# Reshaping a minibinder's interface with bacterial FabZ

The target is FabZ, the 3-hydroxyacyl-[acyl-carrier-protein] dehydratase of bacterial fatty acid synthesis.

Target sequence: MTVETAVLQSADIMKILETLPHRYPFLMVDRIVEIDGDRSAIGIKNVTANEPHFLGHFPNAPVMPGVLIIEGMAQTAGAICCMSMGGGVPQLVYFMTIDNAKFRKPVLPGDRLEYHVTKVKQRGNIWRFDCVAKVDEAKVAEATVSAMLVPREPS

Starting minibinder, 66 residues: GYYYYFYYAEYYYYDDDGELVLVHILLFYWKDDDGNLYSLLKIYYFKKNDDGDYDIKVDQKYERLR

The binder lays a four-stranded sheet across the target. Its first strand meets a surface running from target Tyr24 to Pro52, His53 and His57. Its middle strands cover target Phe26, Val67 and Leu68, a hydrophobic patch with the acidic Glu71 alongside. Its fourth strand pairs with the target backbone at Ile98, Asn100 and Ala101.

All structures and binding outcomes here are computed, not measured. Each candidate is built on the current lead, initially the starting design, and compared with it. Substitutions always refer to the binder.

## Y4V/Y8I/F46V/R64L

Binder Tyr4 rests on target Tyr24, Tyr8 on target His57 and Pro65, Phe46 on target Val67 and Phe103, and Arg64 on target Ser155. The way I see it, Y4V/Y8I/F46V/R64L is a predicted loss for binding, and it is dropped. No reliable pose emerges, but shrinking three aromatics together probably gives up buried surface.

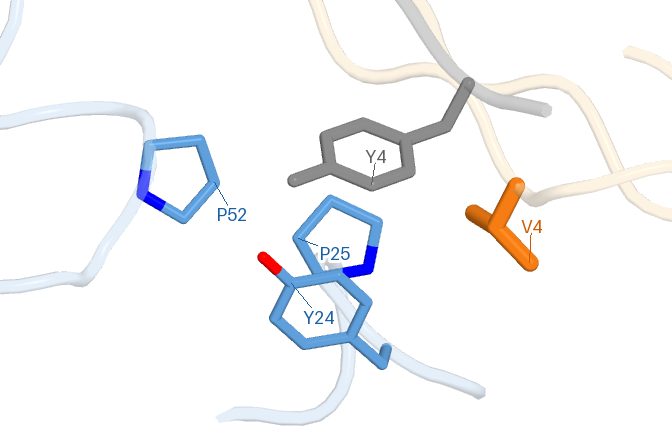
Y4V near target Tyr24, Pro25 and Pro52, with the old side chain gray, the new one orange and target residues blue. Here and below, any dashes link polar atoms that lie close in one sampled model; only those that persist from model to model count as bonds in the text.

## F6L/D53E/Y54N

Binder Phe6 contacts target Pro52 and His53, and Asp53 forms a salt bridge with target Lys102. Binder Tyr54 joins the strand pairing and leans on target Phe103. The F6L/D53E/Y54N change sharply decreases predicted affinity, so the start remains the current lead. The binding geometry is uncertain, although I suspect asparagine cannot replace the tyrosine's packing.

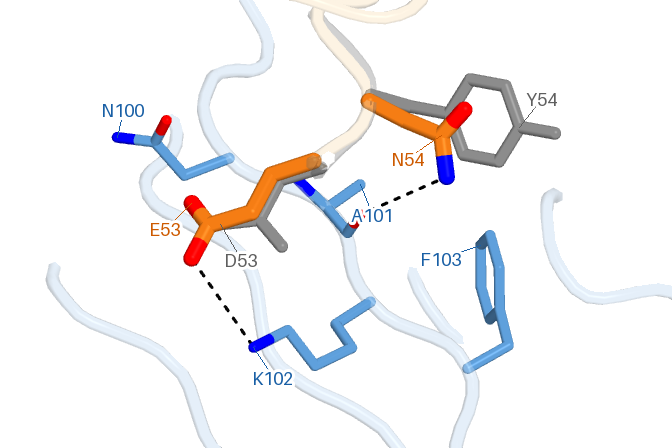
Y54N and D53E beside target Asn100, Ala101, Lys102 and Phe103.

## E10R/D53P/Y62F

The next change is E10R/D53P/Y62F. Binder Glu10 grazes target His57 and Phe58, Asp53 pairs with target Lys102, and Tyr62 touches target Leu92 and hydrogen-bonds to target Arg152. The predicted outcome is a decline, and the candidate is set aside. Without a trustworthy pose, I can only suggest the removal of the carboxylate and hydroxyl, or proline's poor fit in a strand.

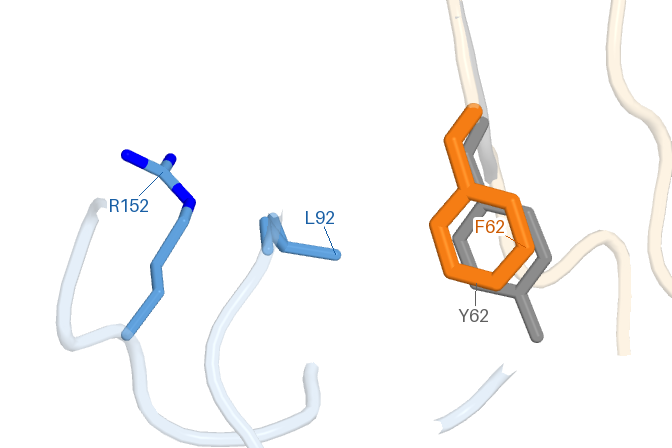
Y62F beside target Leu92 and Arg152.

## Y54S/Y62W

These binder tyrosines lie toward opposite ends of the fourth strand, Tyr54 against target Phe103 and Tyr62 against target Leu92 and Arg152. Y54S/Y62W is expected to weaken binding and is not kept. The binder cannot be placed with confidence; serine may leave a gap, or tryptophan may fit awkwardly.

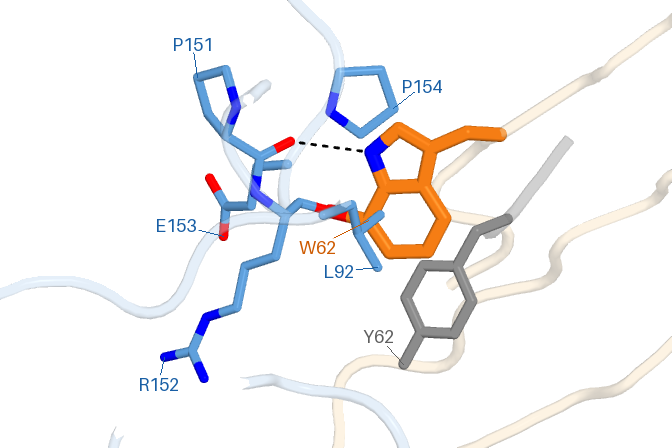
Y62W among target Leu92, Pro151, Arg152, Glu153 and Pro154.

## Y4M/Y44M

Binder Tyr4 covers target Tyr24, while binder Tyr44 touches target Val67 and hydrogen-bonds to target Glu71. The Y4M/Y44M variant shows reduced predicted binding and is discarded. There is no dependable structure to inspect, though flexible methionines may be poor replacements for flat, rigid rings.

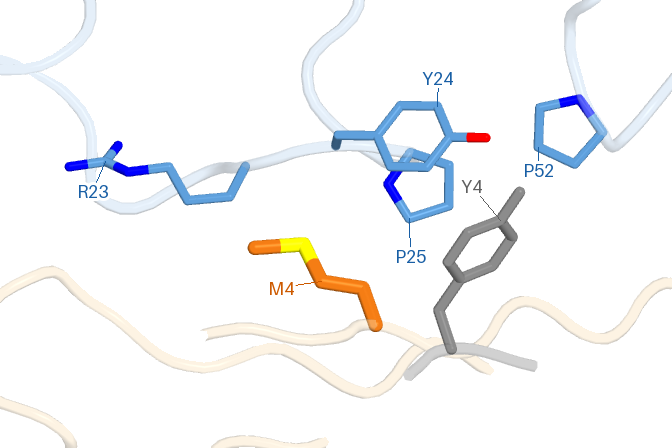
Y4M near target Arg23, Tyr24, Pro25 and Pro52.

## L26I/F28W/Y44W

In the middle strands, binder Leu26 meets target Leu68, Phe28 meets target Pro25 and Phe26, and Tyr44 meets target Val67 and Glu71. Once L26I/F28W/Y44W is made, the modelled interaction is strengthened, and this becomes the current lead.

Binder Ile26 adds target Phe26 and Val67 to its contacts, and Trp28 spreads along the target loop from His22 to Phe26. Binder Trp44 gives up the hydrogen bond but reaches target Val67, Ile70, Phe95 and Ile98. Broader hydrophobic coverage is the likely benefit, though no single substitution can claim it.

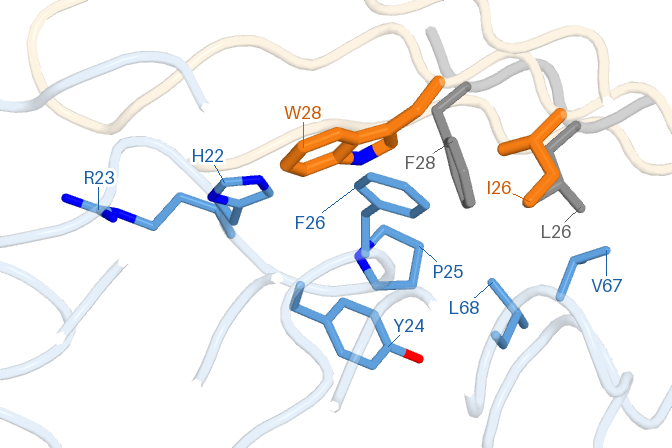
F28W and L26I against the target's His22 to Phe26 loop, Val67 and Leu68.

## W44Y/N49Y/V58I/Q60L

Binder Trp44 occupies that hydrophobic patch and Val58 touches target Phe95. Binder Asn49 hydrogen-bonds to target Asn100, and Gln60 to the backbone of target Phe95. As I read it, W44Y/N49Y/V58I/Q60L is a large predicted loss, and the current lead stands. The pose is unresolved, but a smaller ring and the removal of hydrogen-bonding amides could both contribute.

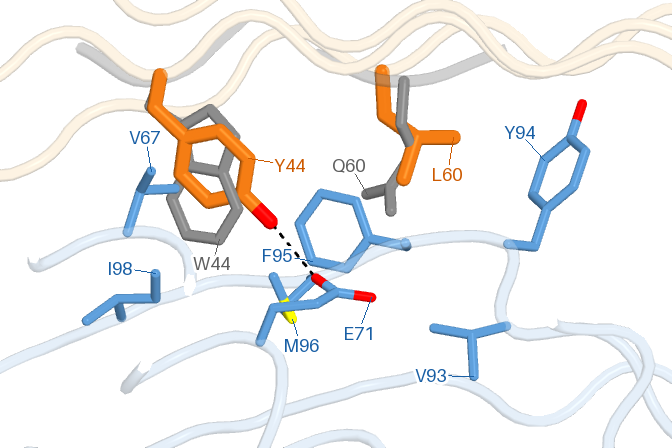
W44Y and Q60L near target Val67, Glu71, Tyr94, Phe95 and Ile98.

## D34K/N36Y

Binder Asp34, in a loop, and Asn36, on the third strand, make no lasting contact with FabZ. The D34K/N36Y change leaves predicted affinity about the same and is not carried forward. The new side chains also stay off the target, which probably explains the indifference despite small contact shifts elsewhere.

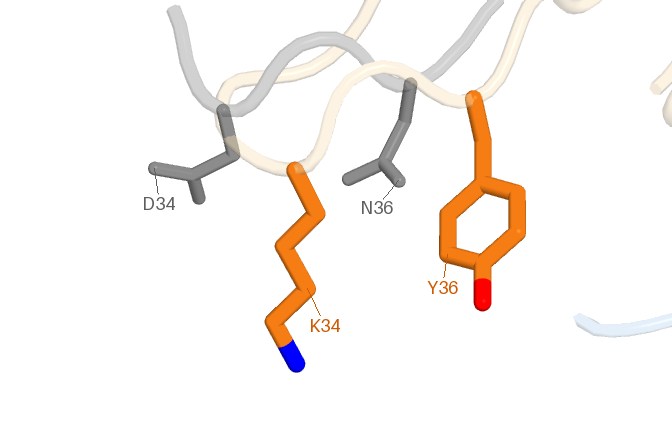
N36Y and D34K, with no target residue close enough to draw.

## Y2E/F6L/K42Q/N49A

Here the change is Y2E/F6L/K42Q/N49A. Binder Tyr2 lies on target Arg23 and Tyr24, and Phe6 on target Pro25 and His53. Binder Lys42 forms a salt bridge with target Glu71, and Asn49 bonds to target Asn100. The computed outcome is a steep decline, so nothing is kept. No convincing pose remains; losing the lysine's charge and the aromatic rings are both plausible causes.

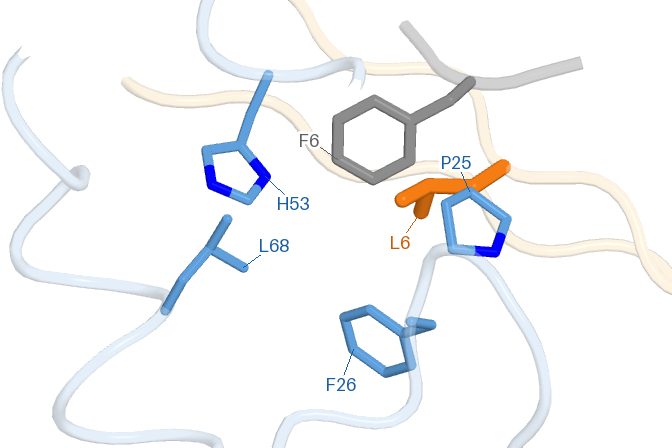
F6L near target Pro25, Phe26, His53 and Leu68.

## K42S/W44Y

Binder Lys42 runs past target Phe26 and Phe95 to reach Glu71, while neighbouring binder Trp44 covers the patch around target Ile70. K42S/W44Y is expected to weaken binding and is dropped. Binder Ser42 makes no consistent contact, and Tyr44 keeps target Val67 and Ile98 but loses Ile70 and Phe95. Both replacements seem too small for this part of the interface.

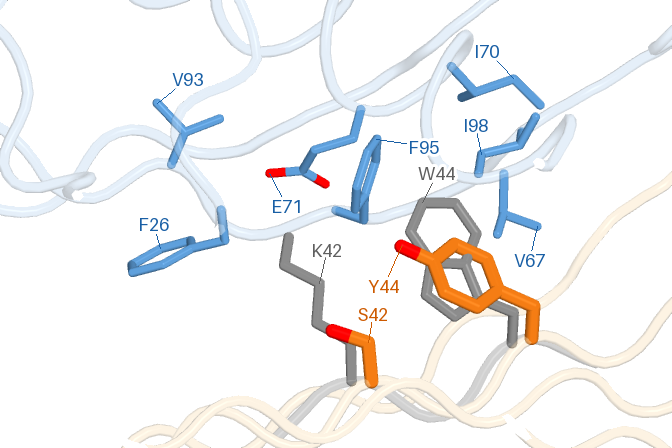
W44Y and K42S facing target Phe26, Val67, Ile70, Glu71, Phe95 and Ile98.

## L22I/H24N/N36Y/F46L

Binder His24 touches target Val67, and binder Phe46 touches target Val67 and Phe103. Binder Leu22 and Asn36 have no regular partner. The L22I/H24N/N36Y/F46L variant shows greatly improved predicted binding and becomes the current lead.

Binder Asn24 and Leu46 keep their predecessors' partners, while Ile22 and Tyr36 stay clear. On the first strand, binder Tyr8 gains target His53 and Glu10 settles on target His57, although hydrogen bonds to target Asn100 disappear. Smaller side chains over target Val67 may let the sheet seat better, but the contacts do not fully explain so large a gain.

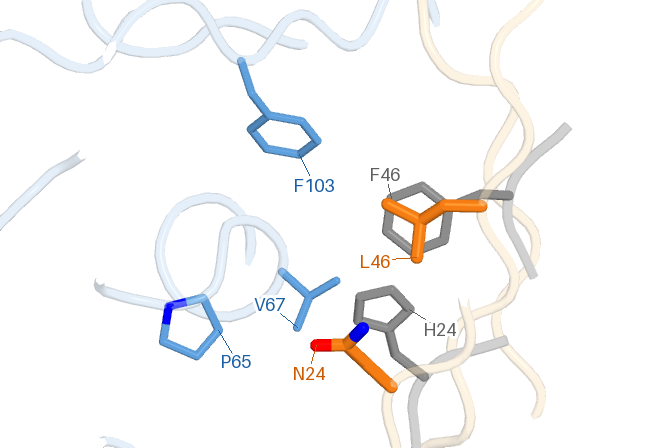
F46L and H24N beside target Pro65, Val67 and Phe103.

## K42E/Y54Q

Binder Lys42 now touches target Phe26, pairs with target Glu71 and hydrogen-bonds to the backbone of target Val93. Binder Tyr54 holds target Ala101 and Phe103. Once K42E/Y54Q is made, the modelled interaction is severely undermined, and the current lead stays.

Binder Gln54 preserves the backbone bond to target Ala101 and still reaches Phe103. Binder Glu42, however, puts a negative charge beside target Glu71, so repulsion is the likelier cause.

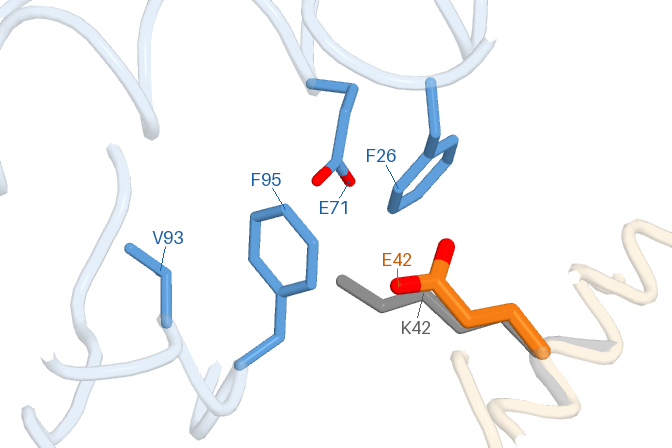
K42E among target Phe26, Glu71, Val93 and Phe95.

## A9D/R66N

Neither binder Ala9, on the first strand, nor the terminal Arg66 engages the target consistently. To my eye, A9D/R66N is a predicted gain for binding, and it becomes the current lead. The new residues make no stable contacts either. The binder grows more negative, but the contacts do not explain the result.

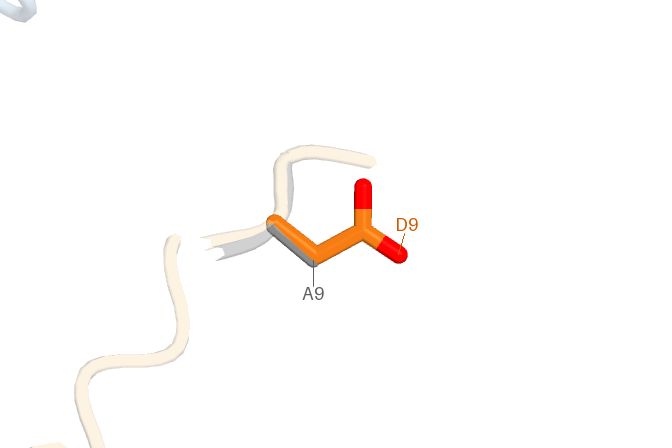
A9D, with no target residue within drawing distance.

## E10L/W28I/L40Y/Q60W

Binder Glu10 hydrogen-bonds to target His57, and Trp28 covers target His22, Arg23 and Phe26. Binder Leu40 also touches target Phe26, and Gln60 bonds to the backbone of target Phe95. The E10L/W28I/L40Y/Q60W change greatly decreases predicted affinity and is rejected.

Binder Leu10 and Trp60 only brush the target, Tyr40 disengages, and Ile28 reaches just target Pro25 and Phe26. Binder Tyr2 also loses its hold on the target loop. The damage is probably spread over both packing and hydrogen bonding.

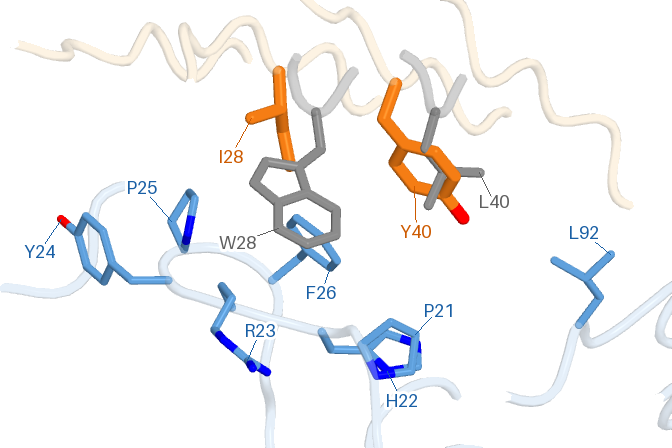
W28I and L40Y near the target's Pro21 to Phe26 loop and Leu92.

## Y2H/W28F/W44Y

This candidate makes Y2H/W28F/W44Y. Binder Tyr2 lies on target Arg23 and bonds to the backbone of target Tyr24, while the tryptophans cover the target's His22 loop and Ile70 patch. The predicted outcome is a large decline, leaving the current lead in place.

Binder His2 loses contact, and Phe28 retains only target Phe26. Binder Tyr44 hydrogen-bonds to target Glu71 but misses Ile70. That bond apparently cannot make up for the lost contacts.

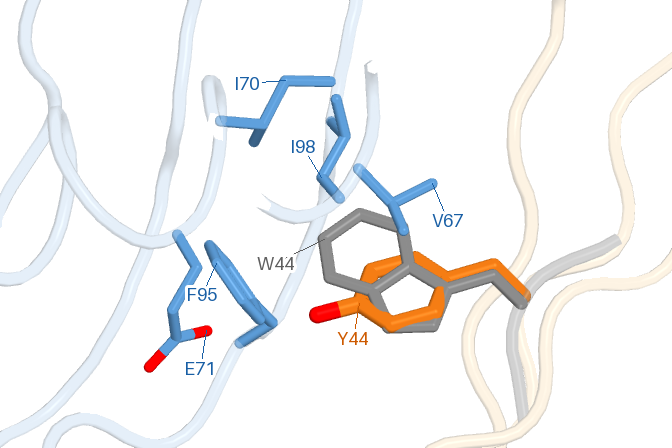
W44Y against target Val67, Ile70, Glu71, Phe95 and Ile98.

## W30K/D53E/R64K

Binder Trp30 has no steady partner, Asp53 pairs with target Lys102, and Arg64 skims target Pro154. The W30K/D53E/R64K variant shows much reduced predicted binding and is dropped.

Binder Glu53 touches target Asn100 and Lys102 without forming the salt bridge, while binder Lys64 behaves much as the arginine does. Binder Lys30 approaches target Pro21 and Arg152, and the bridge from binder Asp32 to that arginine disappears, as does binder Tyr2's grip on the loop. Disrupted charge pairing may account for much of the loss.

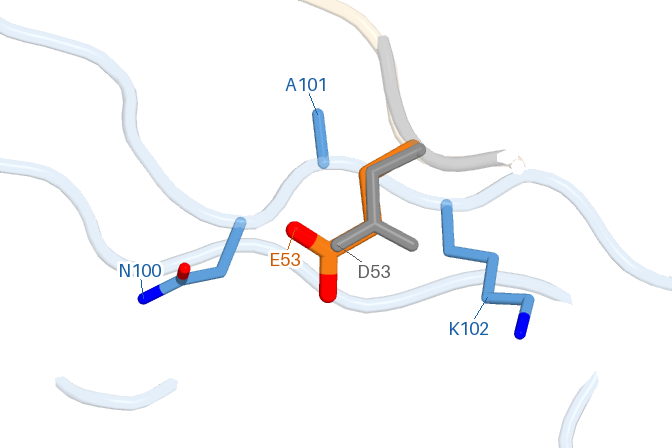
D53E beside target Asn100, Ala101 and Lys102.

## W28F/W44Y

Binder Trp28 contacts target His22, Arg23 and Phe26, and Trp44 contacts target Val67, Ile70, Phe95 and Ile98. W28F/W44Y, which restores the starting residues, is expected to weaken binding greatly and is not kept.

Binder Phe28 retreats to target Pro25 and Phe26, and Tyr44 to target Val67 and a hydrogen bond with Glu71. This pair therefore produces a large predicted loss even without Y2H. The reach of the indole rings probably matters, although their separate shares remain unknown.

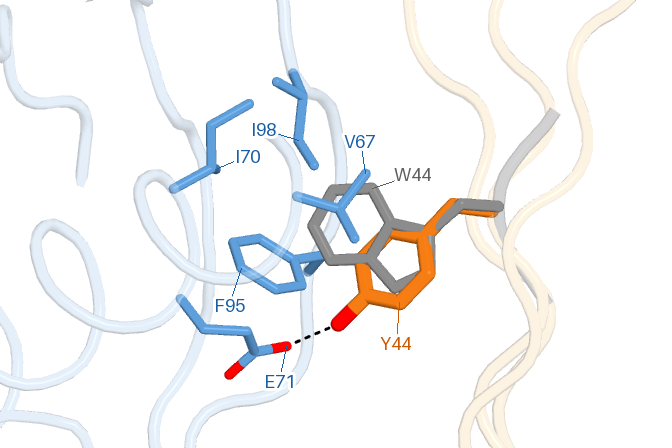
W44Y with target Val67, Ile70, Glu71, Phe95 and Ile98 around it.

## The final design and what FabZ wants

The best design combines L26I/F28W/Y44W, L22I/H24N/N36Y/F46L and A9D/R66N. It is predicted to bind far better than the start, with a confidently modelled interface.

Final sequence: GYYYYFYYDEYYYYDDDGELVIVNIILWYWKDDDGYLYSLLKIWYLKKNDDGDYDIKVDQKYERLN

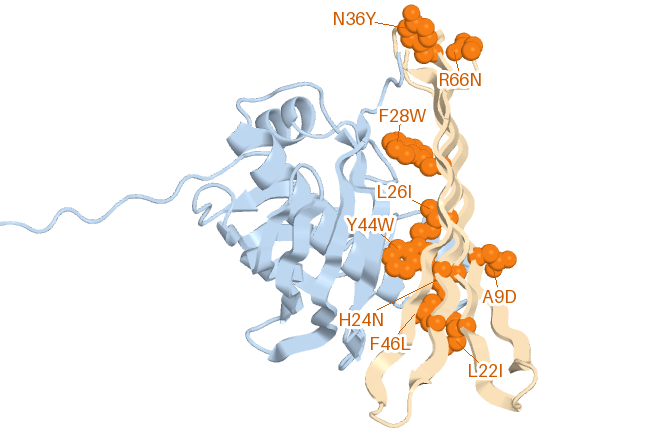
The final complex, with the target pale blue, the binder pale orange and side chains that differ from the start as orange spheres.

The predictions favor tryptophan at binder position 28, against the target's His22 to Phe26 loop, and at position 44, over target Val67, Ile70, Phe95 and Ile98. Bulk is not favored everywhere: the best design uses the compact Asn24 and Leu46 over target Val67, and Ile26 against target Phe26 and Leu68.

They also favor complementary charges, with binder Lys42 facing target Glu71, Asp53 facing target Lys102, and the untested Asp32 facing target Arg152. Along the binder's first strand and the loop before it, aromatics at 2, 4, 6 and 8 supply packing, and Glu10 hydrogen-bonds to target His57. On its fourth strand, Tyr54 pairs with the target backbone, while Gln60 and Tyr62 add hydrogen bonds.

The predictions argue against an acid or a short side chain at binder position 42, shrinking both tryptophans, stripping several aromatics at once, and trading hydrogen-bonding side chains for hydrophobic ones. Because every candidate combines substitutions, these preferences are firmer for the groups than for any single position.